User: The target is a bacterial putative thioesterase domain-containing protein.

Target sequence: MEQWWREGIPLVAAMDARIEKLDDRELIVCAPLAPNRNHMATAFGGSLLALATLTGWGIAKLLAGETATHVVIQRSQMKFLRPVNGQLRARCRWPDDKERKRFDKSLARKNRARIDLEITLFSDTTKAAEFSGRFAALRDTGYG

Starting binder: HEETIYSDEELEQMFEGIWDKLAAEFKKNGGKSASKEAIESFNFNLSEFTKTVKENEKLRKEQ

Computed backbone of the complex, before any changes:
Amino acid sequence: MEQWWREGIPLVAAMDARIEKLDDRELIVCAPLAPNRNHMATAFGGSLLALATLTGWGIAKLLAGETATHVVIQRSQMKFLRPVNGQLRARCRWPDDKERKRFDKSLARKNRARIDLEITLFSDTTKAAEFSGRFAALRDTGYG
Amino acid sequence: HEETIYSDEELEQMFEGIWDKLAAEFKKNGGKSASKEAIESFNFNLSEFTKTVKENEKLRKEQ
């Protein structure tokens, strides 16, 4: 299974993304509009999708910690609510303690774990899109 | 000075390494927050990775 960002590395590089906040409640990743804008001065849908995916992937990577070898996205959907004409922000909240424990147990016992994450996208501080994704962490212990 | 063209696997390892470093700092703080310094370091490393990817693309096109 190929990493989601393999085809997205050039896009991630072009976005000029950065972490705005990482605490016990959430991860916020932002990107400036300029490198991500179309001729209509709004963000490319592809940039919004990439930023949301990166943010969810980041939470899943942090959940899996240093022991997982891969984090992949199995499926996602995105709902665009309004144009993004300011700074792009993507916010993903941590799963609750019960879901984190379930994730940790599955990864330890089965060398894999799945988690469904919700990411909210903003134009500056205005909600502009919703993203939901299923991420899988894989612990490579060899074949079998 | 040295012009190196990185493989996709090498770029993947660099990118994941940046996140692994952040994950280690986050765990060291009890999984509750990343320090301002850890976030700044991550953002600097990501910026450097971005430059590396762009130069890599330029060099690949020159071949």

Model: Every structure and binding outcome here is computed rather than measured.

User: Would a mutant with Phe15Leu, Trp19Val and Lys27Ile outcompete the starting binder?

Model: No, it is predicted to lose badly. In the binder's first helix, Phe15 and Trp19 cover a hydrophobic patch around target Leu54 and Trp57. Leu15 only grazes target Ile9, Val19 keeps just Trp57, and Ile27 forfeits a salt bridge to target Glu66. Any of these losses could contribute.

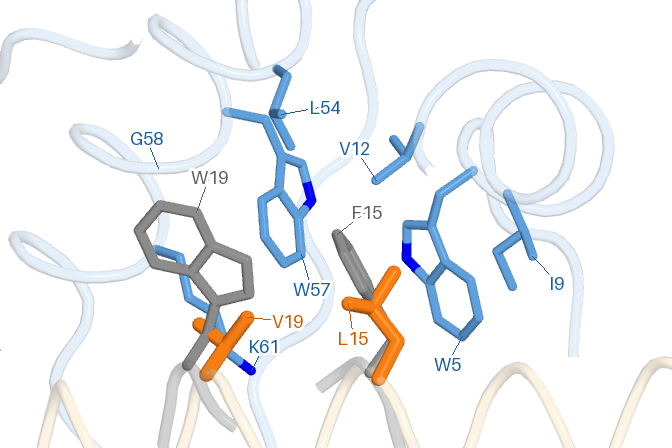
Trp19Val and Phe15Leu near target Leu54 and Trp57, with old side chains gray, new ones orange and target residues blue. Throughout, dashed lines are the polar contacts of just the one model drawn; a bond that most other predictions lack is treated as absent in the text.

User: What is the expected outcome of Phe42Leu with Asn43Met?

Model: Probably much weaker binding. Both second-helix positions still touch target Ile19, but methionine cannot reproduce Asn43's hydrogen bond to that strand's backbone. Binder Lys32 also loses its backbone bond to target Asp24.

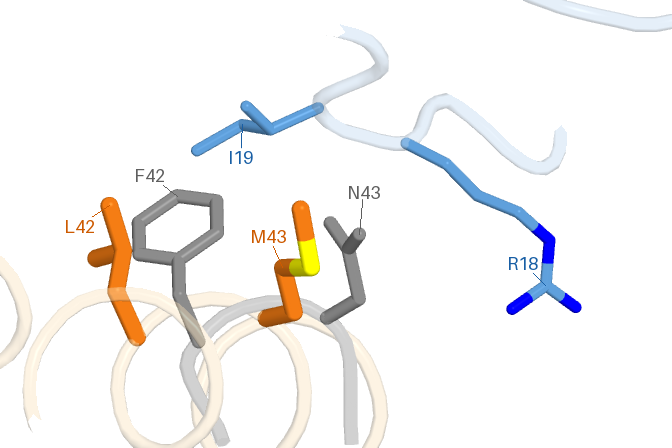
Asn43Met and Phe42Leu beside target Arg18 and Ile19.

User: Say what Ser33Glu, Leu46Phe and Phe49Trp do to the interaction.

Model: They tighten it in the prediction, making this mutant the baseline. Leu46 hardly reached the target, whereas Phe46 meets its Val12, Ala17 and Leu54. Trp49 keeps target Ile9 and adds Val12 and Ala13. In the binder's loop, Glu33 stays against target Asp23 and Lys32 gains a salt bridge to Asp24. Larger rings plausibly fill the hydrophobic surface better, though no edit is tested alone.

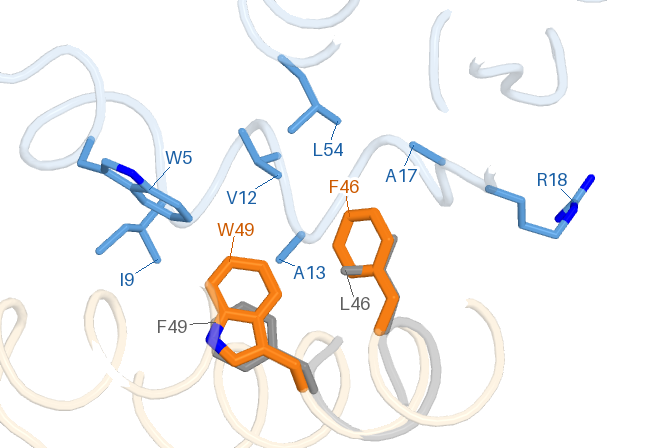
Phe49Trp and Leu46Phe near target Ile9, Val12, Ala13, Ala17 and Leu54.

User: After Phe15Leu, Phe26Leu and Gly31Asp, does the binder attach better?

Model: No, it is predicted to attach about as before, so the baseline stays. Leu15 retains target Trp5 and Trp57, Leu26 retains only Trp94, and Asp31 just brushes Asp24. New contacts, including a hydrogen bond from binder Glu16 to target His70, may offset the smaller side chains.

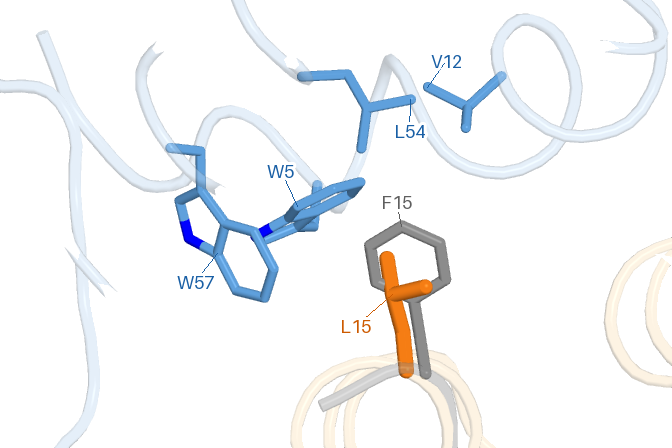
Phe15Leu among target Trp5, Val12, Leu54 and Trp57.

User: Would Asp8Glu with Phe42Glu compromise the binder's hold?

Model: Yes, severely, according to the prediction. Asp8 lay against target Ile9 and Phe42 against Ile19, but the mutant has no reliable placement to compare. Putting a charge at a hydrophobic contact is a plausible cause.

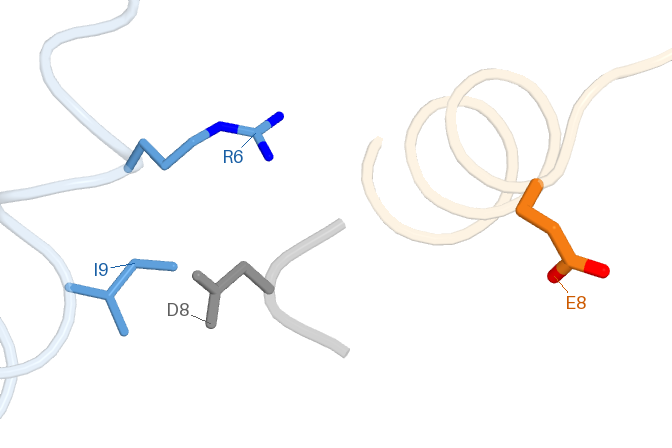
Asp8Glu, overlaid on the earlier design's pose, near target Arg6 and Ile9.

User: I only have budget for mutants that improve binding. Does Phe26Arg with Asn43Glu qualify?

Model: It doesn't; predicted binding goes down. Phe26 rested on target Leu22, Asp23 and Trp94. Arg26 keeps only Trp94 and sits near target Arg100, which may repel it. Glu43 loses the bond to target Ile19's backbone, and the binder's loop loses its bonds to Asp24.

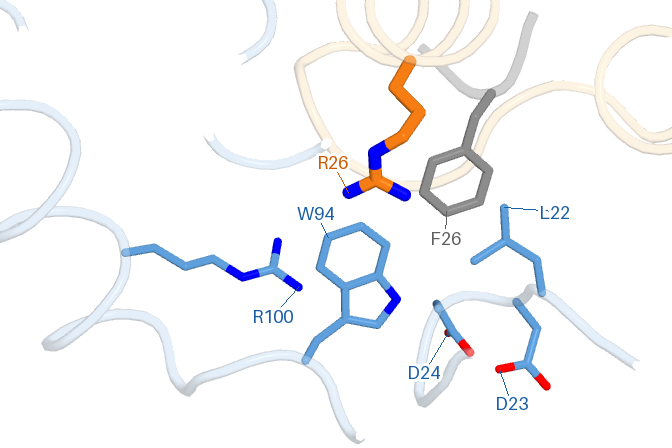
Phe26Arg near target Leu22, Asp23, Trp94 and Arg100.

User: Would His1Ser with Trp19Phe outcompete the baseline?

Model: Yes, plausibly it would, and it becomes the baseline. Phe19 gives up target Ile19, Leu27 and Leu54, keeps Trp57 and Gly58, and gains Lys61 and Leu62. The smaller ring may fit this helix better. Position 1 makes no lasting contact either way, which points toward Phe19 without isolating it.

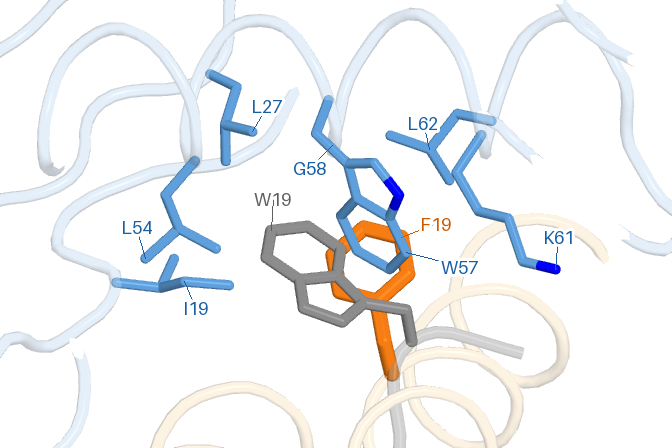
Trp19Phe among target Ile19, Leu54, Trp57, Gly58, Lys61 and Leu62.

User: What is the expected outcome of Glu12Leu with Ala23Gly?

Model: Probably unchanged binding, so neither edit is kept. Leu12 stays on target Trp5 and adds His70, while Gly23, like the alanine, only skims target Leu62. The added contact brings no evident net benefit.

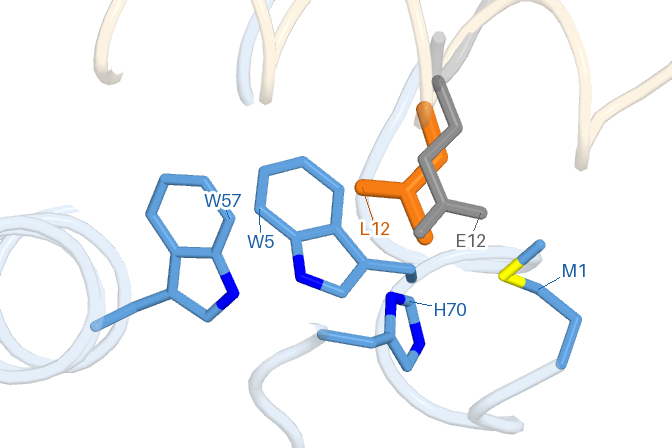
Glu12Leu near target Trp5, Trp57 and His70.

User: Say what Ala23Met, Phe26Thr and Glu57Phe do to the interaction.

Model: They loosen it greatly in the model. Met23 gains target Leu62 and Gly65, and Phe57 keeps Pro10, but little Thr26 no longer reaches Trp94. Binder Lys32 moves against that tryptophan, near target Arg100, and loses its backbone bond to Asp24. Removing the ring may unsettle the loop.

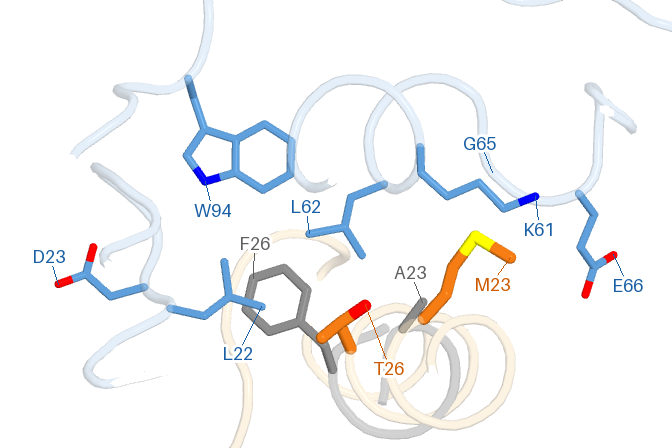
Phe26Thr and Ala23Met near target Leu22, Leu62, Gly65 and Trp94.

User: After Asp8Leu, Ala34Val and Phe42Trp, does the binder attach better?

Model: No, it is predicted to attach far less well. Yet Leu8 gains contact with target Arg6, Glu7 and Ile9, Val34 preserves the backbone bond to target Leu22, and Trp42 adds Arg18 to Ile19. The contacts don't explain this drop.

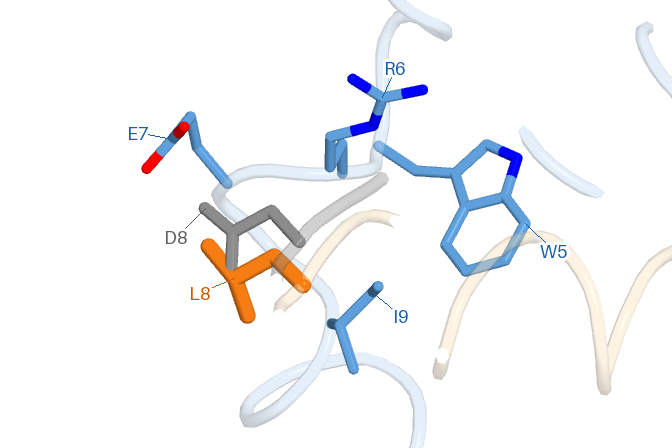
Asp8Leu beside target Arg6, Glu7 and Ile9.

User: Would Glu12Asn with Asn43Ser compromise the hold?

Model: Yes, the modelled hold weakens sharply. Asn12 still meets target Trp5, but Ser43 scarcely reaches Arg18 and loses the bond to Ile19's backbone. Serine can form hydrogen bonds but is probably too short here.

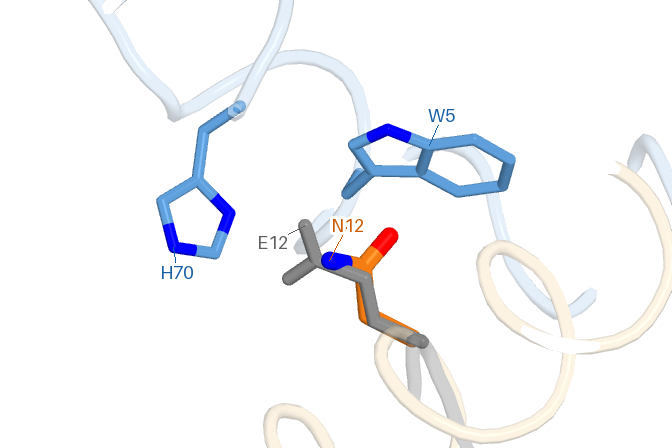
Glu12Asn near target Trp5 and His70.

User: Does Ala23Met with Asn43Phe earn a place in my budget?

Model: It doesn't; predicted binding falls steeply, and the model cannot place the binder with any certainty. Both edits add bulk, and phenylalanine cannot supply Asn43's hydrogen bond to the target strand, which may be part of the cause.

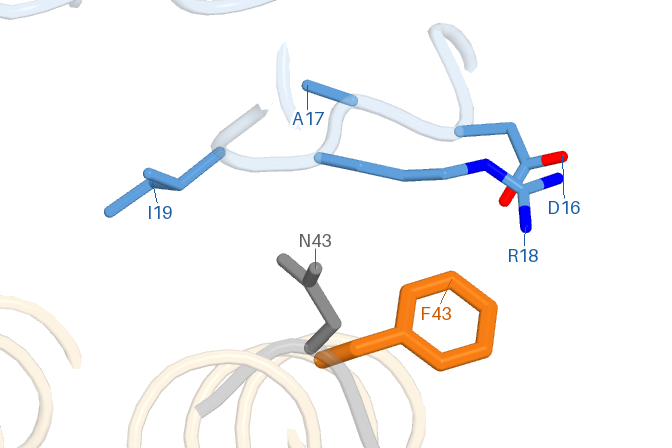
Asn43Phe near target Ala17, Arg18 and Ile19.

User: Would Glu12Phe with Gly31Ala outcompete the baseline?

Model: Plausibly not; they look evenly matched, and the baseline stands. Phe12 adds target Trp57 to Trp5, Ala31 remains marginal to Asp24, and binder Glu16 gains a salt bridge to target Lys61. Again, a hydrophobic residue at 12 seems tolerated without helping.

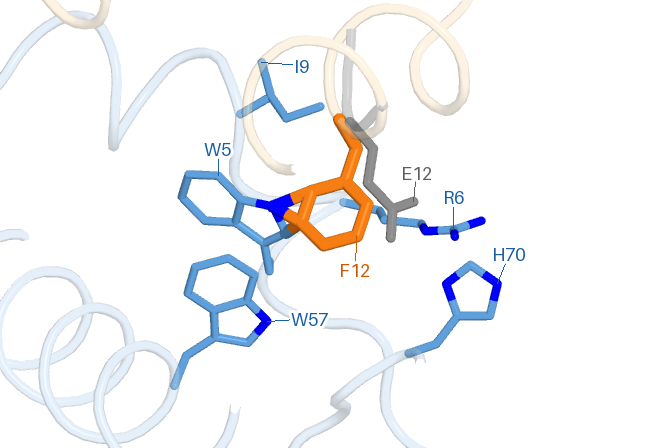
Glu12Phe near target Trp5, Trp57 and His70.

User: What is the expected outcome of Glu12Lys, Phe19Leu and Phe26Trp?

Model: Probably greatly diminished binding. Lys12 and Trp26 keep their predecessors' partners, while Leu19 loses only target Gly58. A flat ring may cover that glycine better, but the charge reversal at 12 or bulk at 26 could also matter.

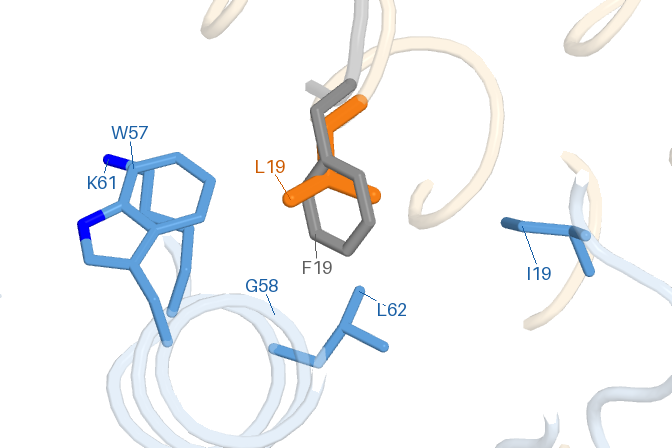
Phe19Leu near target Trp57, Gly58, Lys61 and Leu62.

User: Say what Asp8Tyr, Glu12Thr and Leu22Ala do to the interaction.

Model: They are predicted to loosen it. Tyr8 spreads over target Arg6, Ile9 and Pro10, and Thr12 keeps Trp5. However, binder Ala22 loses touch with the target's Leu22, and binder Phe26 leaves target Trp94. The binder's leucine may support that hydrophobic cluster.

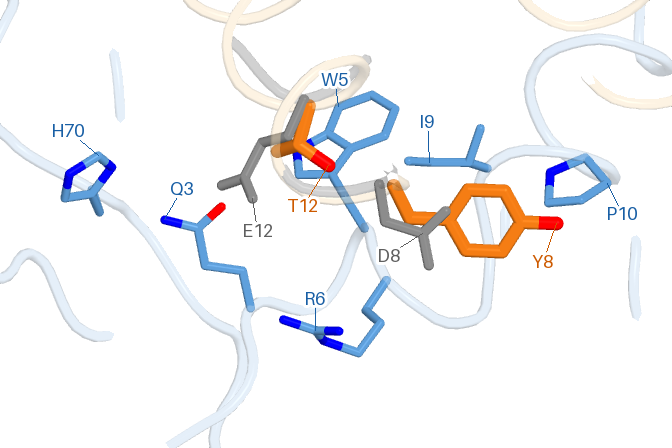
Glu12Thr and Asp8Tyr near target Trp5, Arg6, Ile9 and Pro10.

User: After Glu12Asn and Phe26Ala, does the binder attach better?

Model: No, the predicted attachment is much poorer. Asn12 keeps target Trp5, but Ala26 loses all the ring's contacts. Binder Lys32 trades its backbone bond with target Asp24 for one with Trp94, and binder Phe19 leaves Lys61 and Leu62. The shift resembles that with Thr26, although Asn12 cannot be ruled out.

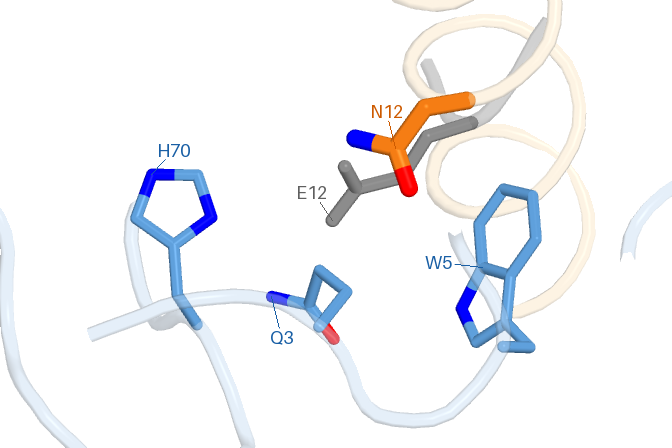
Glu12Asn near target Gln3, Trp5 and His70.

User: Which design is best overall?

Model: The baseline carrying His1Ser, Trp19Phe, Ser33Glu, Leu46Phe and Phe49Trp, which is predicted to bind far better than the start.

Its sequence is: SEETIYSDEELEQMFEGIFDKLAAEFKKNGGKEASKEAIESFNFNFSEWTKTVKENEKLRKEQ

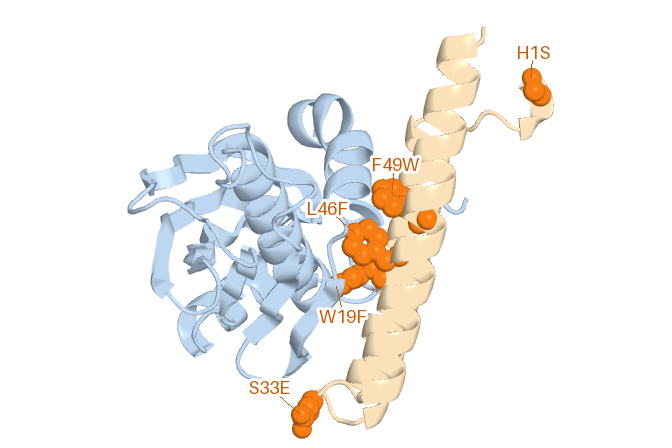
The final complex, with the target pale blue, the binder pale orange and side chains differing from the start as orange spheres.

User: What does this target want from a binder?

Model: The predictions favor aromatic coverage of its hydrophobic helices: binder Phe19 over target Trp57 through Leu62, and Phe46 and Trp49 around target Val12. Binder Phe15 contributes too, though leucine can be tolerated there.

Along the target's strand, they favor binder Asn43 bonding to Ile19's backbone with Phe42 alongside; every mutant changing either fares worse. Binder Leu22 and a medium-to-large hydrophobic residue at 26, phenylalanine or leucine, suit the patch at target Leu22 and Trp94. Beside it, binder Lys32 and Ala34 make backbone bonds to target Asp24 and Leu22.

The predictions argue against small or positive residues at binder position 26, aliphatic replacements at 19 and charge at 42, though all come from combined edits. Mutants adding hydrophobic contacts at 8, 12 or 23 show no predicted gain.